# A minibinder against flagellar protein FlgN

The target was flagellar protein FlgN from Planctomycetota.

Target sequence: MEKQIENDIAEMLEILDADIVNTESDINILNELRGYLVSRDEKNMVRLLYAVRSIIQNRQDNQAKRFNARRKLAQSLGCAVEKLTLSKLCDYIEEPFKTAMAERRSTLIQMVERFKTEYEATVFLLSDCARFNSLLLKSLVGIGSAESTTYKPGKVNRVDNAAFINMQY

Starting binder: MRRRRRRRRRRLRRRLLARARFFVELMEALHEWMKQIFGNLWLDAGDDDDEASKFMYEIFEVNLEGFRRAAETRKLLRRA

The two are predicted to dock like this:
């Protein structure tokens, strides 16, 4: 295997290691967010919303780095960049790099699946919070005679807790 | 005294509307974040197309109720 290809592989491994660290941090953010939803910590929920928005923007740089590293490898290997997934890359390269790359791929898949699990738990909890908030809103609108609305007041399971509703935007 | 109750009800309504807006924004940010991780990391890992489709379908199914709530909330926000 040529020395230039080895340098390009090493660069990809570094990028994948960063991706694994970043995804682990992302999972921790979801865990924190669920905690703040349970405790009704509005200030920290707002902080985490902006942190998530910042992460989404900042990870565009990581994607650009990963694409560029993939493009260089695709050129060296003589294949289309669109076709060069990590699975295909592992098929093309030789040991010891094949094992190193396969380990990162496997770890990254596991981390993304963990993130999906934490994401699902967080979305379910957030949906319940939003549903309860909506029921309280409908109750207040229903008191004002909501004839012109497209929704109808139903049974209301209210949490009578002023701390629960002490959030402003 | 009756003016105090009206003011308290208006404050409560405004707080609940602000919270509803926040929840919509947070739901949308979380959905965008999950899509970014899927598109940037999971697809690059090279799992087969059937697993990718299943992964995205499960994400969409989880968010289906959230999408309906966002639509309801936007209607309520327009009335404000």
């Amino acid at each position: 295997m040529e020395k230039q290809i080895e340098n390009d592989i090493a660069e990809m491994l570094e990028i994948l290691d960063a991706d694994i660290v970043n995804t682990e941090s992302d999972i921790n953010i979801l865990n924190e967010l669920r905690g703040y939803l349970v405790s009704r910590d509005e200030k920290n929920m707002v902080r985490l919303l902006y942190a998530v928005r910042s992460i989404i923007q900042n990870r565009q740089d990581n994607q650009a780095k990963r694409f560029n590293a993939r493009r260089k490898l695709a050129q060296s290997l003589g294949c289309a960049v669109e076709k060069l997934t990590l699975s295909k890359l592992c098929d093309y390269i030789e040991e010891p790099f094949k094992t190193a790359m396969a380990e990162r791929r496997s770890t990254l898949i596991q981390m993304v699946e963990r993130f999906k699990t934490e994401y699902e738990a967080t979305v379910f909890l957030l949906s319940d919070c939003a549903r309860f908030n909506s029921l309280l809103l409908k109750s207040l609108v229903g008191i004002g005679s909501a004839e012109s609305t497209t929704y109808k007041p139903g049974k209301v399971n209210r949490v009578d807790n002023a701390a629960f509703i002490n959030m402003q935007y | 005294m009756r003016r105090r109750r009206r003011r308290r009800r208006r404050r409560l309504r405004r707080r609940l509307l602000a919270r509803a807006r926040f929840f919509v924004e947070l739901m949308e940010a979380l959905h965008e974040w999950m899509k970014q991780i899927f598109g940037n990391l999971w697809l690059d890992a090279g799992d087969d197309d059937d697993e990718a489709s299943k992964f995205m379908y499960e994400i969409f199914e989880v968010n289906l109720e959230g999408f309906r709530r966002a639509a309801e909330t936007r209607k309520l926000l327009r009335r404000a």

All structures and binding effects here were computed, and only experiments could confirm them.

## The middle of the first helix

The first candidate changed the binder's His31 to Arg and Met34 to Ala, and predicted binding fell relative to the reference, initially the starting design. Met34 had rested against the target's Phe115, Lys116 and Tyr119, whereas alanine reached only Tyr119, and the binder shifted. Position 31 grazed Tyr119 either way, making the shortened side chain the likelier cause.

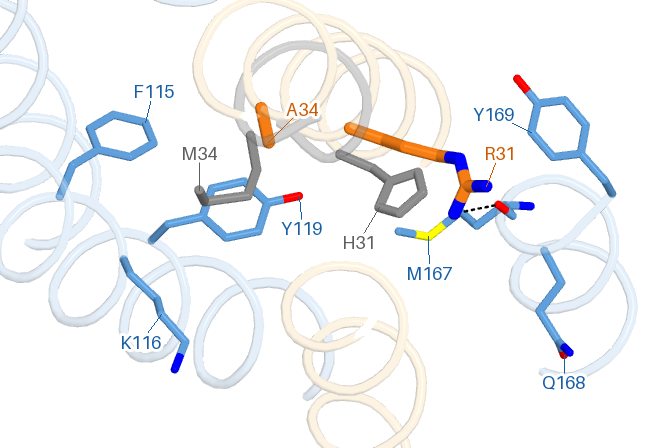
Met34 to Ala and His31 to Arg near the target's Phe115, Lys116 and Tyr119, with old side chains gray, new ones orange and target residues blue. Throughout, dashed lines are the polar contacts of just the one model drawn; the text follows the consensus of the predictions, so the two can differ.

With Ala18 to Ser and Met27 to Ile, the binder's modelled hold loosened. Position 18 lost a faint contact. Methionine had touched the target's Leu126 and Ser127, but the shorter, branched isoleucine kept only Leu126.

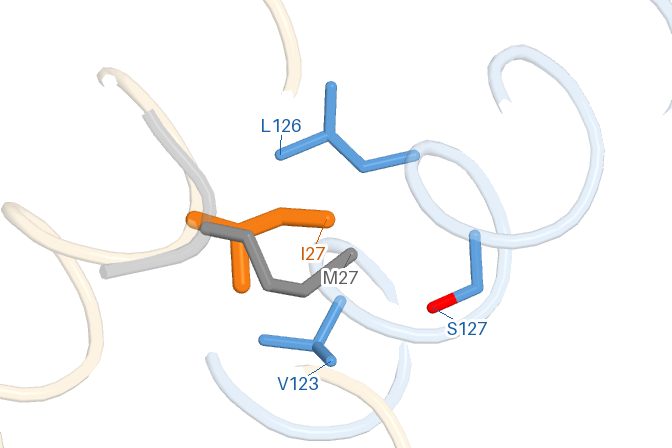
Met27 to Ile beside the target's Val123, Leu126 and Ser127.

When Phe22 to Glu and Trp33 to Tyr were applied, predicted binding weakened sharply. Phe22 had covered the target's Met45, Val46 and Leu49; glutamate brought a negative charge to this greasy patch, close to the target's like-charged Glu42. Tyr33 gained a hydrogen bond to the target's Asp26 but lost tryptophan's contacts with Ile29 and Leu30.

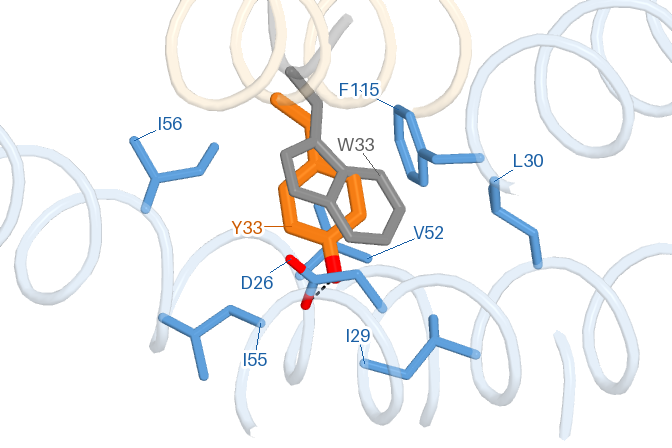
Trp33 to Tyr among the target's Asp26, Ile29, Leu30 and Phe115.

## The end of the first helix

Leu41 to Ala with Lys75 to Ala amounted to a predicted loss. Leu41 had sat against the target's Asp19, Leu108 and Val112, while alanine made no lasting contact and the binder moved. Position 75 had no stable contact in either form, which pointed to the missing leucine.

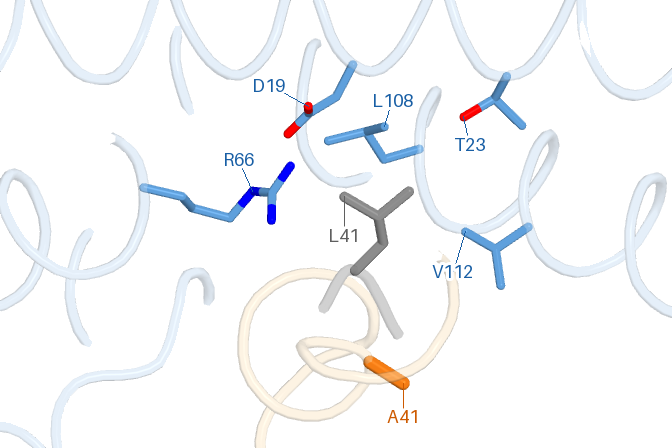
Leu41 to Ala near the target's Asp19, Leu108 and Val112.

Modelling Leu41 to Asn with Trp42 to Tyr suggested poorer binding. The polar asparagine gave up leucine's packing and merely brushed the target's Arg66. In the shifted complex, position 42 left the target's Val112 for Asp19, so neither side chain covered that hydrophobic spot.

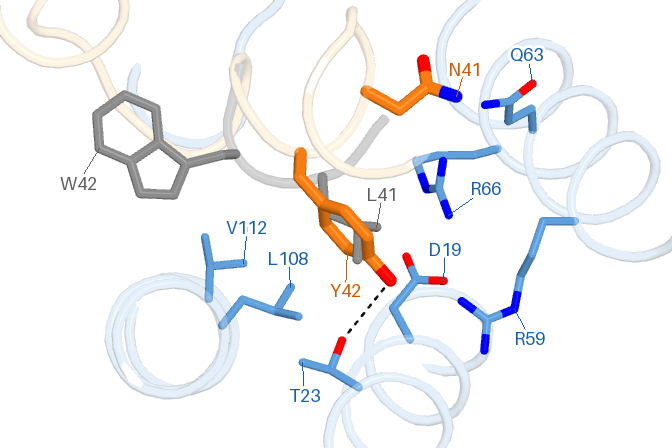
Leu41 to Asn and Trp42 to Tyr near the target's Asp19, Arg66 and Val112.

After Gln36 to Tyr and Leu41 to His, computed binding went down. Tyr36 traded a hydrogen bond to the backbone of the target's Ile56 for one to Gln60, and packed more widely. His41 bonded to the target's Arg70 but abandoned Leu108 and Val112. The binder shifted again, and the new polar contacts apparently could not replace leucine's packing.

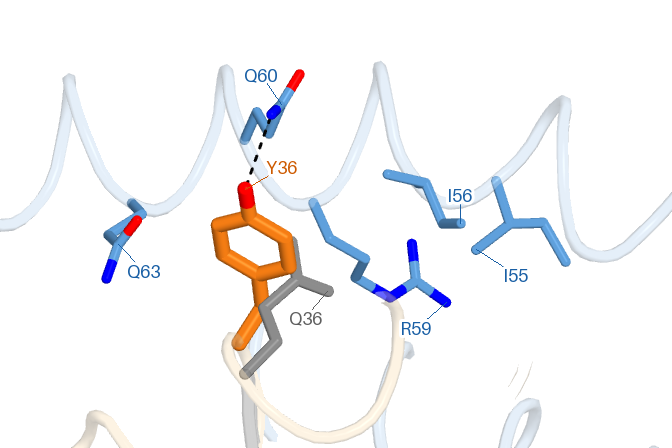
Gln36 to Tyr beside the target's Ile56, Arg59, Gln60 and Gln63.

## The early first helix and the two-helix face

Once the binder carried Leu16 to Phe and Glu58 to Leu, its predicted grip slackened. Phenylalanine kept leucine's contacts with the target's Asn133, Leu136 and Leu137 and added Leu140, but the binder moved and its Leu12 lost Leu140. Leu58 could not form glutamate's salt bridge with the target's Lys116. Either substitution might have been responsible.

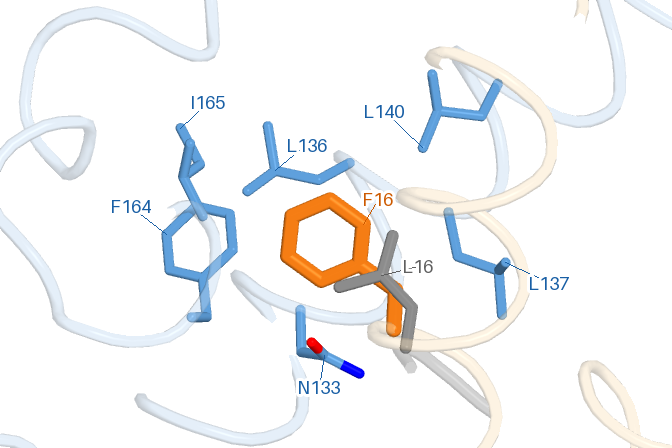
Leu16 to Phe among the target's Asn133, Leu136, Leu137 and Leu140.

With Ile37 to Met and Gly66 to Leu applied, modelled binding strengthened. The longer methionine retained the target's Val112 and Phe115 and also reached Thr23. Gly66 had only skimmed the target's Ser127, whereas leucine packed against Val123, and the binder's neighbouring Glu65 gained a hydrogen bond to Ser127. Both plausibly filled spare room, and together they were carried into the new reference.

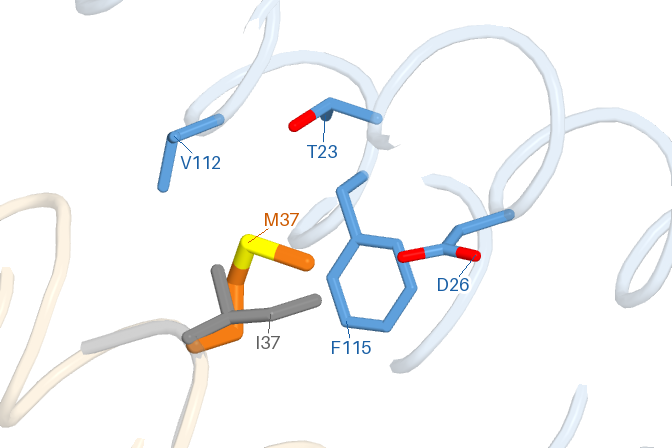
Ile37 to Met near the target's Thr23, Asp26, Val112 and Phe115.

Arg2 to Lys with Leu16 to Tyr was a large predicted loss. Position 2 stayed clear of the target. Tyr16 touched the target's Leu136 and Leu140 but lost Leu137 and the backbone hydrogen bond to Asn133, and the binder shifted, suggesting that the ring fitted poorly.

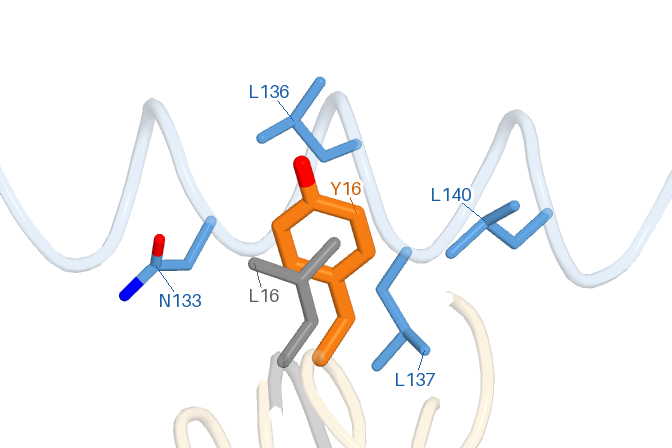
Leu16 to Tyr beside the target's Asn133, Leu136, Leu137 and Leu140.

Modelling Gly46 to Lys with Val62 to Ile suggested essentially unchanged binding, and the reference stood. Isoleucine touched the same target residues as valine: Tyr119, Glu120 and Val123. Lys46, in the loop, added a salt bridge with the target's Glu113 and packing on Ile109, perhaps offset by contacts lost elsewhere.

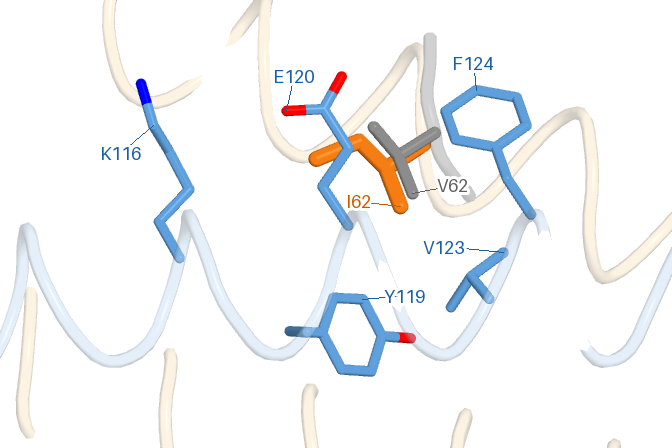
Val62 to Ile against the target's Tyr119, Glu120 and Val123.

Following Leu16 to Met and Arg79 to Glu, computed binding dropped steeply. Glu79 only grazed the target's Val141. Like tyrosine, Met16 lost the target's Asn133 and Leu137, and the binder's Leu12 and Leu17 lost packing too. Hydrophobicity alone seemed insufficient here, with leucine's shape probably mattering.

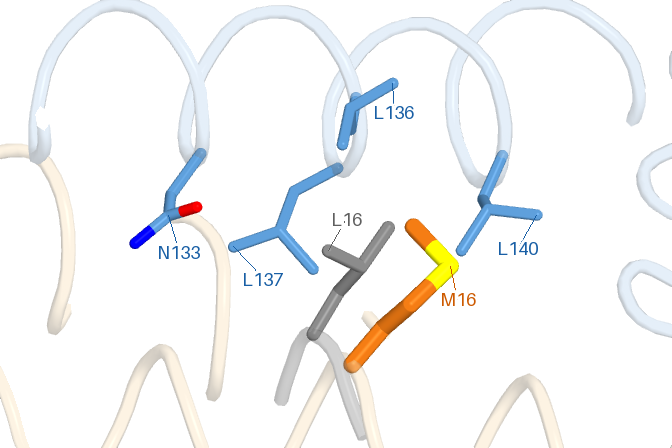
Leu16 to Met near the target's Asn133, Leu136, Leu137 and Leu140.

## The connecting loop and the flanking helices

With Trp42 to Tyr and Ala45 to Val present, the predicted hold tightened. Tyr42 kept tryptophan's contact with the target's Val112 and added a hydrogen bond to Glu113. Val45 exchanged the target's Ile109 for Leu86 and Leu108, preserving a backbone hydrogen bond to Arg105. Unlike in the earlier Tyr42 candidate, the binder's Leu41 remained, possibly keeping the tyrosine in position. Both substitutions entered the reference, their separate contributions unknown.

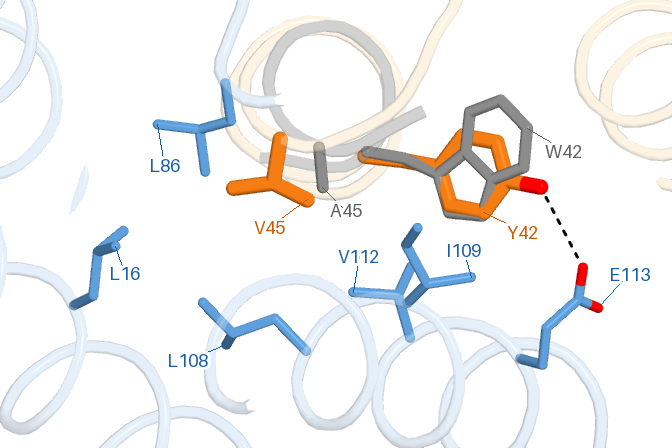
Trp42 to Tyr and Ala45 to Val near the target's Leu86, Leu108, Val112 and Glu113.

When Arg9 to Leu and Trp33 to Gln were applied, modelled binding stayed about level, and the reference was kept. Leu9 lost arginine's hydrogen bond to the backbone of the target's Leu140. Gln33 retained only the target's Val52 and Phe115 from tryptophan's broad footprint. The contacts did not explain this tolerance, but it made Glu22 the likelier cause of the earlier drop with Tyr33.

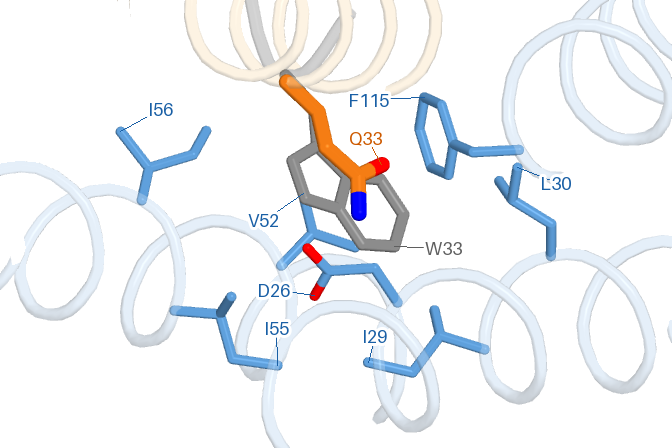
Trp33 to Gln among the target's Ile29, Val52, Ile56 and Phe115.

Met27 to Tyr with Phe55 to Asp came out as a heavy predicted loss. Tyr27 kept the target's Leu126 and added Val123. Phe55 had lain across the target's Val112, Glu113 and Lys116, but the small, charged aspartate scarcely reached Lys116, and the binder moved. Losing that cover probably hurt, although the bulkier Tyr27 could have contributed.

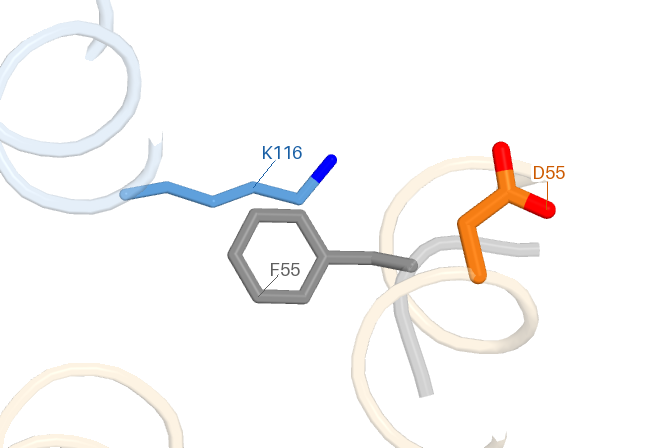
Phe55 to Asp near the target's Lys116, with the old binder laid onto the new pose.

Modelling Gly46 to Lys with Asp47 to Glu indicated little change in binding, so neither was adopted. Glu47 preserved the salt bridge with the target's Arg105 and swapped a hydrogen bond to Ser87 for packing on Ile109. Lys46 bonded to Arg105 through its backbone. Either acid apparently served at position 47.

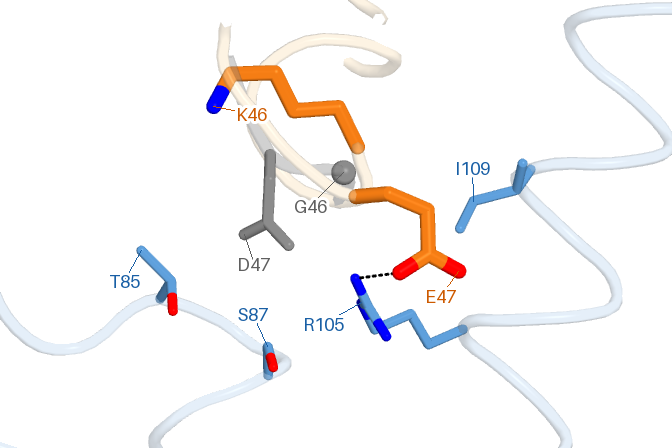
Gly46 to Lys and Asp47 to Glu near the target's Ser87, Arg105 and Ile109.

After Phe22 to Ile and Gln36 to Asp, predicted binding moved neither up nor down, leaving the reference in place. Isoleucine lost the target's Leu49 but still covered Met45 and Val46 and touched Glu42 without bringing a charge, suggesting that an aromatic ring was optional. Asp36 lost the hydrogen bond to the target's Ile56 backbone at no evident cost.

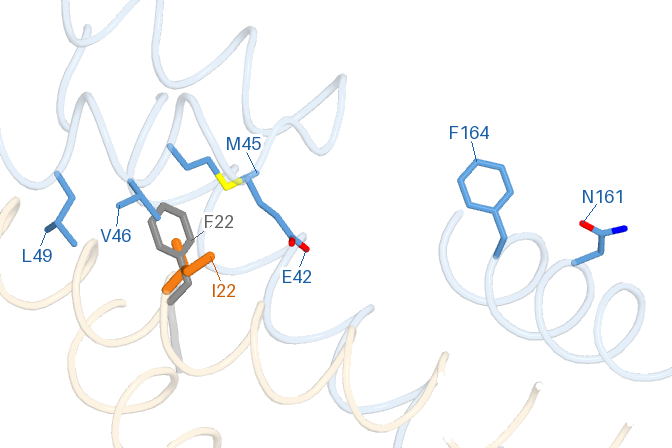
Phe22 to Ile beside the target's Glu42, Met45, Val46 and Leu49.

With Arg9 to Leu and Arg15 to Ala, the computed hold remained much the same, and the reference was retained. Position 9 again lost its hydrogen bond to the target's Leu140 backbone, which therefore seemed dispensable. Position 15 made no stable contact before or after.

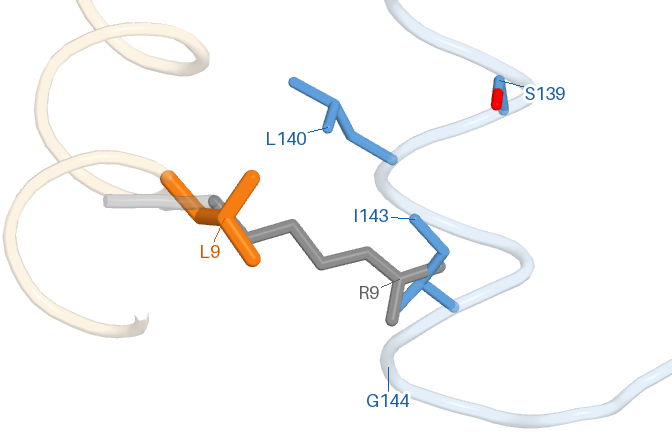
Arg9 to Leu near the target's Ser139, Leu140 and Ile143.

## What the target wants from a binder

The best design combined Ile37 to Met, Trp42 to Tyr, Ala45 to Val and Gly66 to Leu. It was predicted to bind far better than the start, with a confidently modelled interface.

Final binder: MRRRRRRRRRRLRRRLLARARFFVELMEALHEWMKQMFGNLYLDVGDDDDEASKFMYEIFEVNLELFRRAAETRKLLRRA

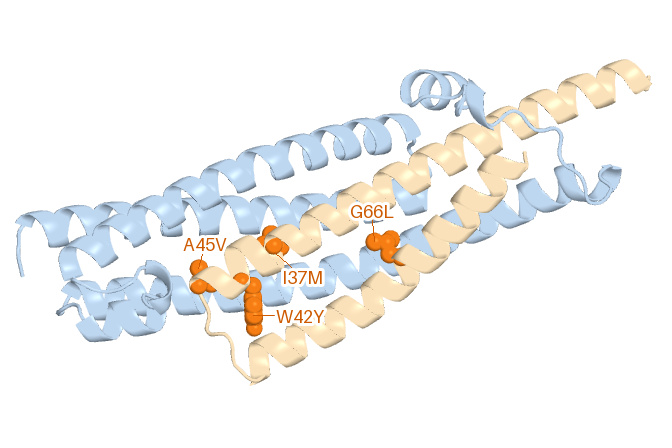
The final complex, with the target pale blue, the binder pale orange and side chains that differ from the start as orange spheres.

The predictions favored hydrophobic side chains fitted along the target's helices, though substitutions came in pairs and individual roles remained inferences. The clearest preferences were for leucine at binder position 16, against the target's Leu136 and Leu137, and at 41, against Val112. Phe or Ile suited position 22, while Met27, Met34 and Phe55 appeared worth keeping. Gains came from Met37 with Leu66 and Tyr42 with Val45, which extended the packing and added hydrogen bonds. The binder's acids at 47 and 58 complemented the target's Arg105 and Lys116, and positions 9 and 33 tolerated losing contacts.

The predictions argued against aromatic residues or methionine at binder position 16, small or polar residues at 41, alanine at 34, and acids at 22 or 55.